# Side-chain swaps in a minibinder against a Halobacillus DUF1878 protein

The target is a DUF1878 family protein from Halobacillus.

Target sequence: MEREDSYKDLHFQVHLLLNVKEMKHYPFTQMVIKHGLTEAEYLETIRLFEELEHTYEQDQEDGLIDHSPLLIHFAGMLCYKMPVEATIMAMYEENIHPSLTDRLLKLIRI

Starting minibinder sequence: MSDRRFLIRLALYVLRRVPPEQRREVSRLFRGKMRLLRRVRGRRRRELVRDFEALSERILREARR

Computed backbone of the complex, before any changes:
Amino acid sequence: MEREDSYKDLHFQVHLLLNVKEMKHYPFTQMVIKHGLTEAEYLETIRLFEELEHTYEQDQEDGLIDHSPLLIHFAGMLCYKMPVEATIMAMYEENIHPSLTDRLLKLIRI
Amino acid sequence: MSDRRFLIRLALYVLRRVPPEQRREVSRLFRGKMRLLRRVRGRRRRELVRDFEALSERILREARR
């Protein structure tokens, strides 16, 4: 009873927080919660974004204009719980690696 | 529609349909082909596009279990 009630209360409290108007500015964070990523899955996802940002910066310094391998790398490595295009859009809207995510969105949408 | 855009869409389609344990390797193969696409023109480019399509078909056929 104690445990069951505490879990229900926590779930309700999280639901209330997700509906606060400020959460509309955090669509990637909402996806992490709604898709049930573990902390390890979340951290792996963050590390993937950082790796790709570094590669993107290096590619730009090298004068490369074709960034399609970055998108394919992202799609192959992204946590299976997360849909690729929706995740990139959510990252862009939350201002996570916005230069990288803007480029990736342009590759998808055209 | 450009060859590059078509191949990106094909790669994403394939990656969504292979088992998770194969996605990293399939992604690696497709990335290599996309990089090669930067350097080839004309007939070689058309051959690369057809090769990409053939590889994708084979992967999808094998994943259909």

The structures and binding effects described here, however plausible, are computed rather than measured.

## 1. R5E, I8L and K33Y

The swaps R5E, I8L and K33Y together improve predicted binding. In the binder's first helix, Ile8 meets only target Ser68, whereas Leu8 also reaches target Leu71, Ile72 and Leu107. Glu5 still rests against target Ile110 but lacks the arginine's hydrogen bond to its backbone, and position 33, in the second helix, makes no lasting contact either way. Wider hydrophobic packing is a plausible cause, though no swap is isolated. This design becomes the parent.

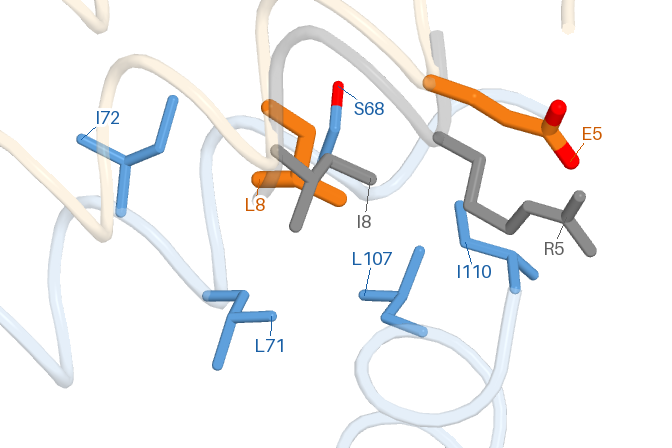
I8L and R5E beside target Ser68, Leu71, Ile72, Leu107 and Ile110, with old side chains gray, new ones orange and target residues blue. Here and below, any dashes link polar atoms that lie close in one sampled model; the text follows the consensus of the predictions, so the two can differ.

## 2. Q22A

With Q22A in place, predicted binding is about the same as the parent's. Neither side chain at this second-helix position engages the target steadily, which probably explains the tolerance. The parent is retained.

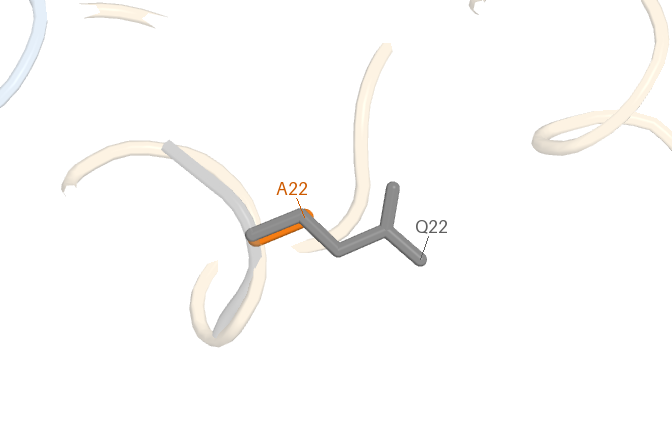
Q22A, with no target residue near enough to be drawn.

## 3. E5T, R24Y and R35Y

Should E5T, R24Y and R35Y be made, recognition of the target is expected to deteriorate. Thr5 and Tyr24 preserve contact with target Ile110 and Met77, respectively, and Tyr35 settles against target Pro69. However, binder Leu8 leaves target Leu107, and binder Ser27 loses its hydrogen bond to the backbone of target Ile72. These indirect losses may explain why the design falls short of the parent.

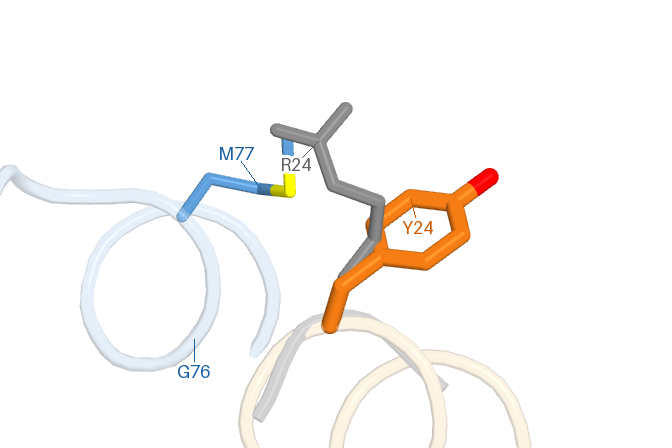
R24Y beside target Gly76 and Met77.

## 4. R23E, R31Q and R35G

Consider R23E, R31Q and R35G: predicted affinity is greatly lowered. In the parent's second helix, Arg23 meets target Gly76, Arg31 spans target Pro69, Ile72 and His73, and Arg35 grazes target Pro69. The variant cannot be placed reliably on the target, so its contacts offer no explanation, although glycine generally destabilizes helices.

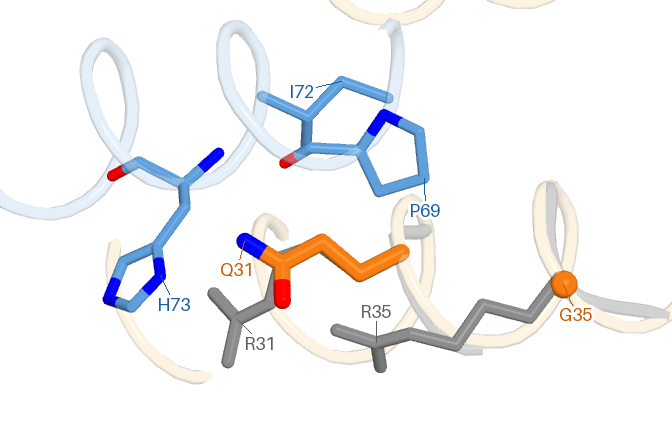
R31Q and R35G, overlaid on the parent's pose, near target Pro69, Ile72 and His73.

## 5. F30I

If the binder is edited by F30I, it is predicted to bind much less strongly. Both side chains touch target Ile72 from the second helix, but with isoleucine, binder Leu12 and Leu15 also meet that residue and binder Arg38 loses its salt bridge to target Asp66. The aromatic ring may maintain a helix arrangement that a smaller, β-branched residue cannot.

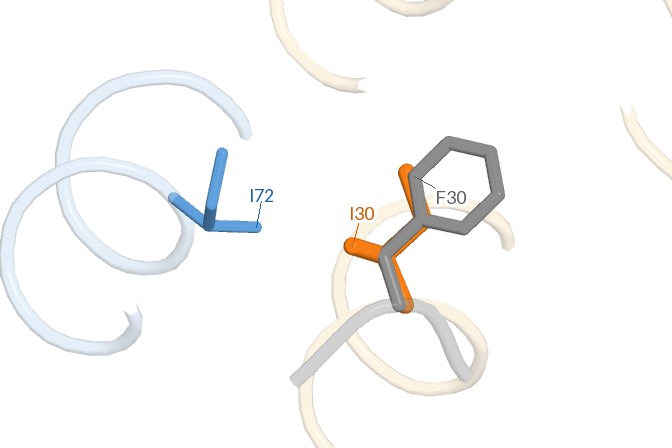
F30I beside target Ile72.

## 6. M34T

If we introduce M34T, the prediction is much looser binding. Met34 extends from the second helix onto target Pro69 and Ile72, which the short, polar threonine only brushes. Binder Phe30 also leaves target Ile72, and binder Arg4 and Arg38 lose their salt bridges to target Asp66. Methionine's nonpolar reach appears to seat this whole region.

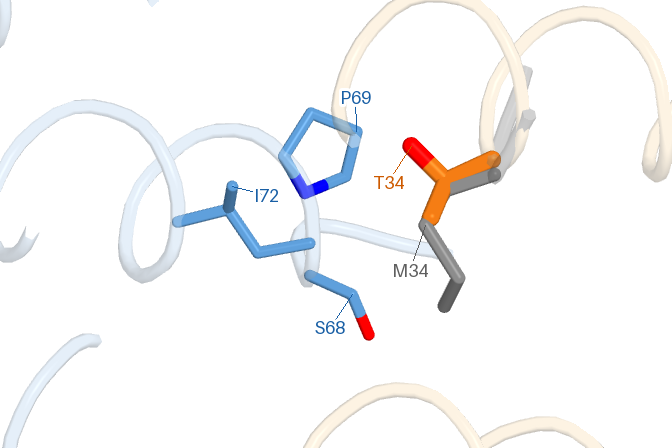
M34T near target Ser68, Pro69 and Ile72.

## 7. L15N, R31H and R38Q

For L15N, R31H and R38Q, computed binding worsens sharply. The swaps replace the leucine covering target Ala75 and Gly76, the arginine spanning target Pro69, Ile72 and His73, and the arginine paired with target Asp66. No dependable model of the complex emerges, and any of these changes could be responsible.

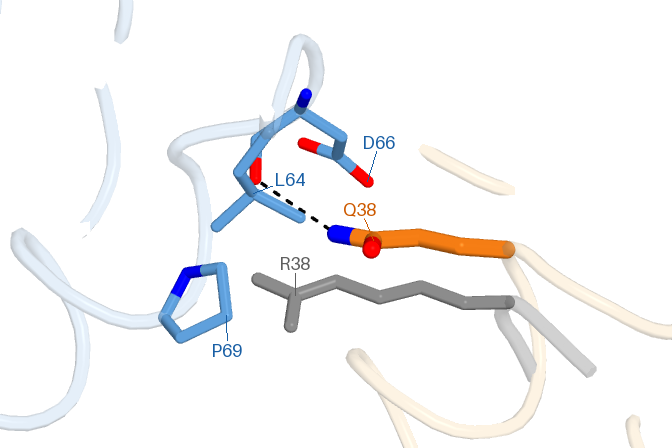
R38Q near target Leu64, Asp66 and Pro69.

## 8. R16H, R24H and R38K

With R16H, R24H and R38K in place, predicted binding is far weaker than the parent's. His16, in the first helix, gives up a salt bridge to target Glu85, while His24 stays on target Met77. Lys38 merely skims target Leu64, forming neither the arginine's salt bridge to target Asp66 nor its hydrogen bond to that residue's backbone. Positive charge alone may not replace the guanidinium group, though the other swaps confound this inference.

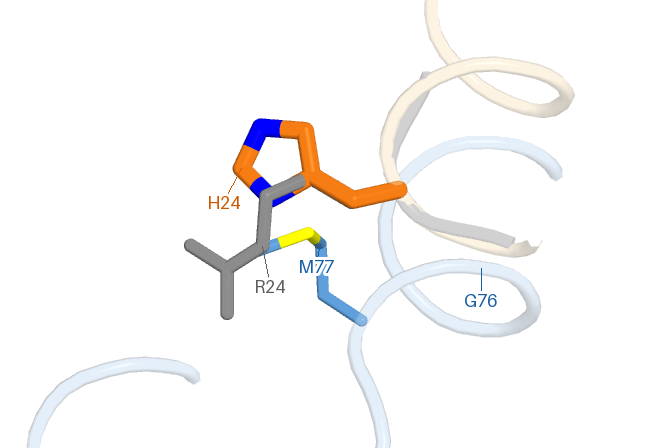
R24H beside target Gly76 and Met77.

## 9. E5G, L15V and R35F

Should E5G, L15V and R35F be made, predicted recognition deteriorates severely. Gly5 releases target Ile110, Val15 remains on target Ala75 and Gly76, and Phe35 finds no stable partner. Binder Leu8 loses target Leu71 and Leu107, while binder Arg16 gains contact with target Ala75. Glycine and valine both favor helices less than the residues they replace, so the first helix may be disturbed.

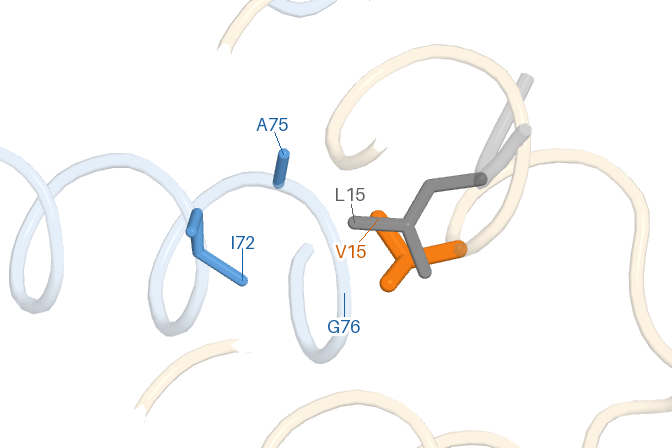
L15V near target Ile72, Ala75 and Gly76.

## 10. A11M

Consider A11M, which lowers predicted affinity considerably. Methionine touches target Ile72 from the first helix just as alanine does, but binder Leu15 now meets that residue too, and binder Leu8 parts from target Leu107. The larger side chain probably crowds a close fit.

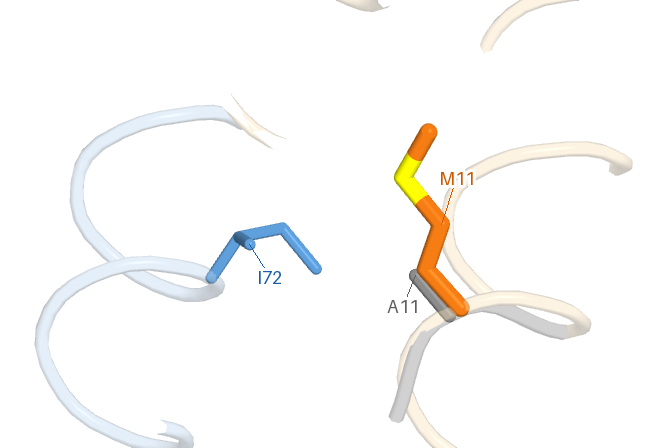
A11M beside target Ile72.

## 11. R4S, R9L and M34H

Edited by R4S, R9L and M34H, the binder is expected to bind far less strongly. In the first helix, Ser4 cannot form the salt bridge to target Asp66, and Leu9 trades a hydrogen bond to the backbone of target Ile110 for packing. His34 still meets target Pro69 and Ile72, yet binder Phe30 loses its contact and Arg38 its salt bridge. The last two losses echo M34T, without establishing which swap is responsible.

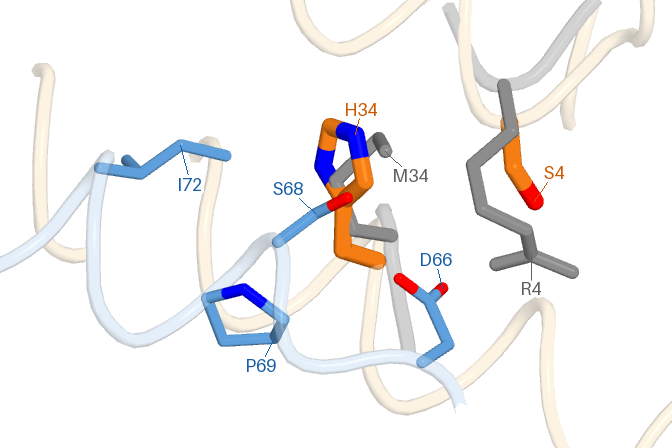
M34H and R4S near target Asp66, Ser68, Pro69 and Ile72.

## 12. R16E

If we introduce R16E, the models give tighter binding. Arg16 forms a salt bridge with target Glu85, whereas Glu16 has no persistent partner, so the contacts do not explain the gain. One possibility is that glutamate eases charge repulsion within this arginine-rich binder. This design becomes the parent.

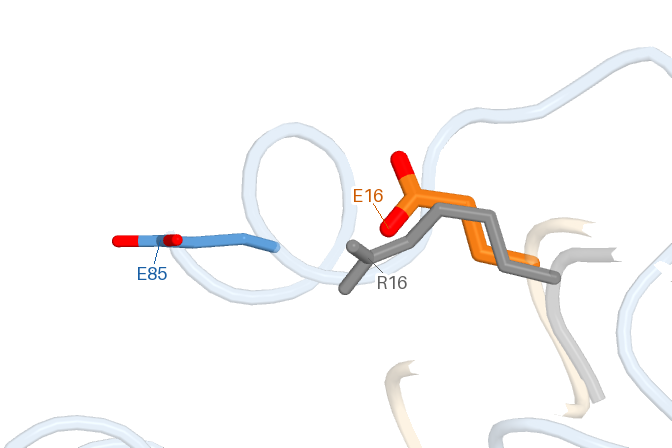
R16E near target Glu85.

## 13. L8N

For L8N, predicted binding worsens greatly. Asn8 hydrogen-bonds to target Ser68 and keeps contact with target Leu71, but gives up target Ile72 and Leu107, and binder Phe30 also leaves target Ile72. A new polar bond seems poor compensation for uncovering this hydrophobic patch.

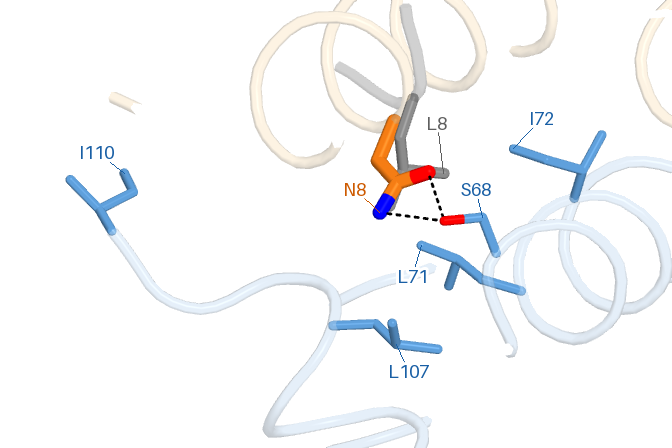
L8N among target Ser68, Leu71, Ile72, Leu107 and Ile110.

## 14. E5Q

With E5Q in place, computed binding roughly matches the parent's. Gln5 keeps the packing against target Ile110, and its amide donates a hydrogen bond to that residue's backbone. The bond apparently adds little at the target's chain end, and the parent keeps Glu5.

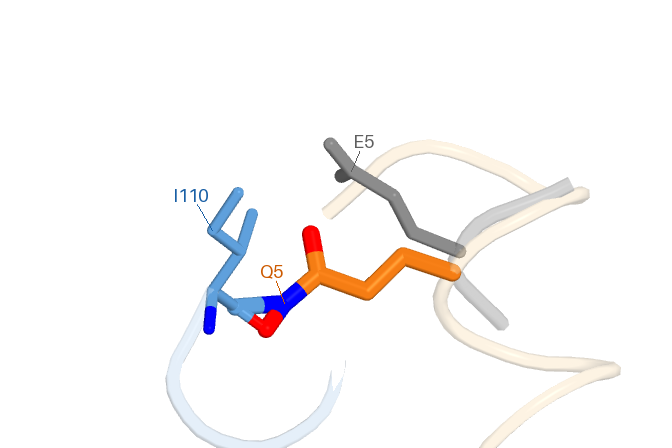
E5Q beside target Ile110.

## 15. L12I, L15F and R31Q

Should L12I, L15F and R31Q be made, recognition is predicted to deteriorate sharply. Position 12 moves from target Leu71 to Val84, Phe15 adds target Ile72 to its contacts, and Gln31 keeps the arginine's partners. Binder Ala11 and Phe30 both lose target Ile72, suggesting that the reshaped first helix displaces useful packing, though no single swap can be blamed.

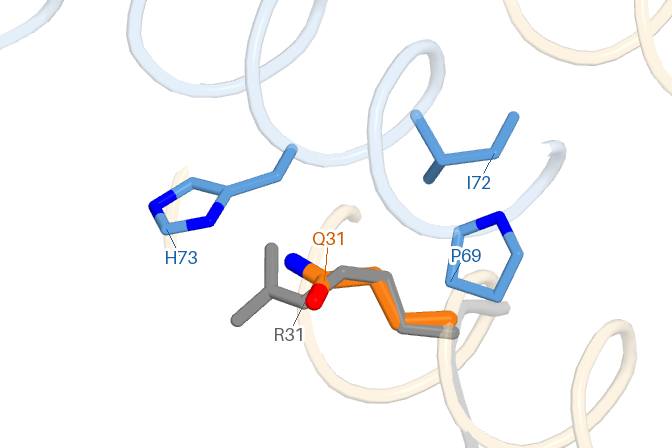
R31Q beside target Pro69, Ile72 and His73.

## 16. R4Y, R31W and R35V

Consider R4Y, R31W and R35V: modelled affinity falls far below the parent's. Tyr4 offers target Asp66 a hydrogen bond in place of a salt bridge. Trp31 and Val35 both lie against target Pro69, but position 31 loses target Ile72 and His73, and binder Ser27 loses its hydrogen bond. Both the lost charge pair and the narrower coverage may contribute.

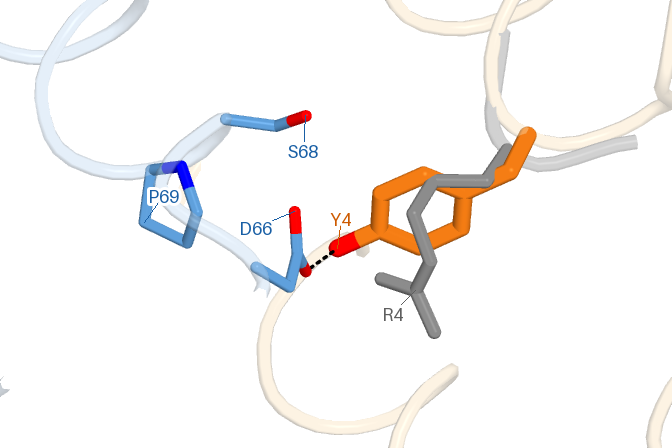
R4Y near target Asp66, Ser68 and Pro69.

## 17. A11S

Edited by A11S, the binder is predicted to bind about as strongly as the parent. Serine preserves the contact with target Ile72. Taken with A11M, this suggests that small size matters more here than strict hydrophobicity. The parent keeps Ala11.

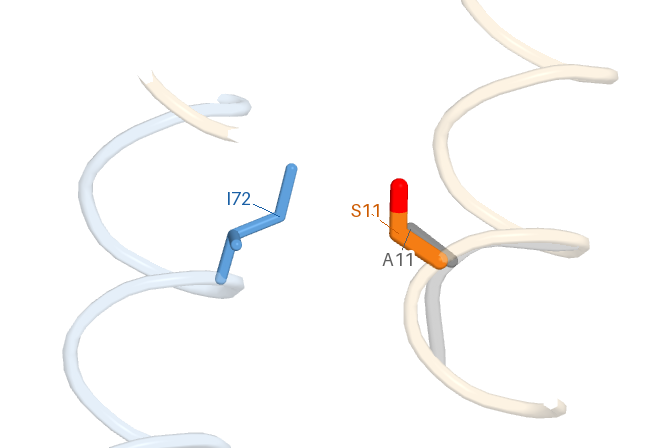
A11S beside target Ile72.

## 18. R31W

If we introduce R31W alone, looser binding is predicted. Tryptophan retains target Pro69 but not Ile72 or His73, while binder Arg23 leaves target Gly76 and binder Ser27 loses its hydrogen bond. The rigid ring seems unable to follow the target helix as flexible arginine does. The decline is smaller than in design 16, implying that R4Y, R35V or both add to the cost there.

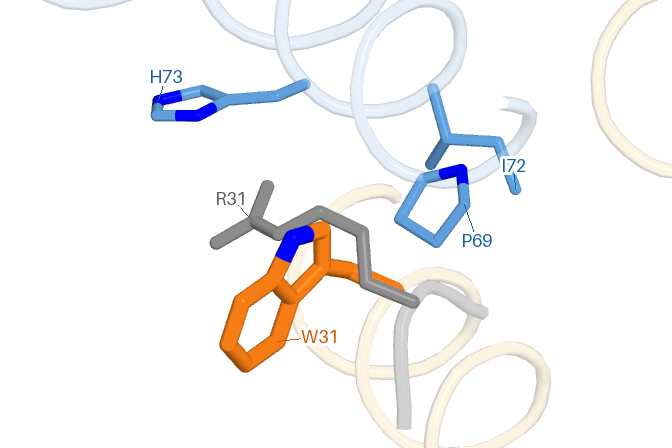
R31W beside target Pro69, Ile72 and His73.

## What the predictions favor

The best design is design 12, which carries R5E, I8L, R16E and K33Y and is predicted to bind far better than the starting sequence.

Final sequence: MSDREFLLRLALYVLERVPPEQRREVSRLFRGYMRLLRRVRGRRRRELVRDFEALSERILREARR

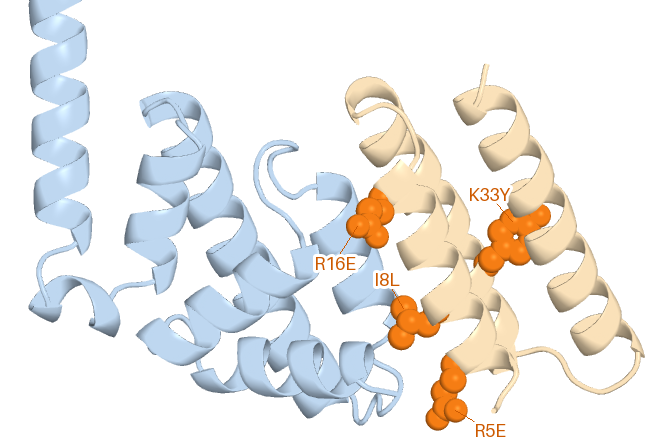
The final complex, with the target pale blue, the binder pale orange and side chains differing from the start as orange spheres.

The predictions favor close nonpolar packing around target Ile72. Single swaps support leucine at binder position 8, phenylalanine at 30, methionine at 34, a small residue at 11, and arginine over tryptophan at 31. Combined swaps argue less firmly for keeping binder Leu12 and Leu15 against target Leu71, Ala75 and Gly76, and binder Arg4 and Arg38 paired with target Asp66.

At the binder's periphery, position 5 accepts glutamate or glutamine, 22 tolerates alanine, and 16 fares better with glutamate than arginine. The changes to avoid are bulk at 11, short polar residues at 8 or 34, and loss of the ring at 30, even when such a swap brings new contacts.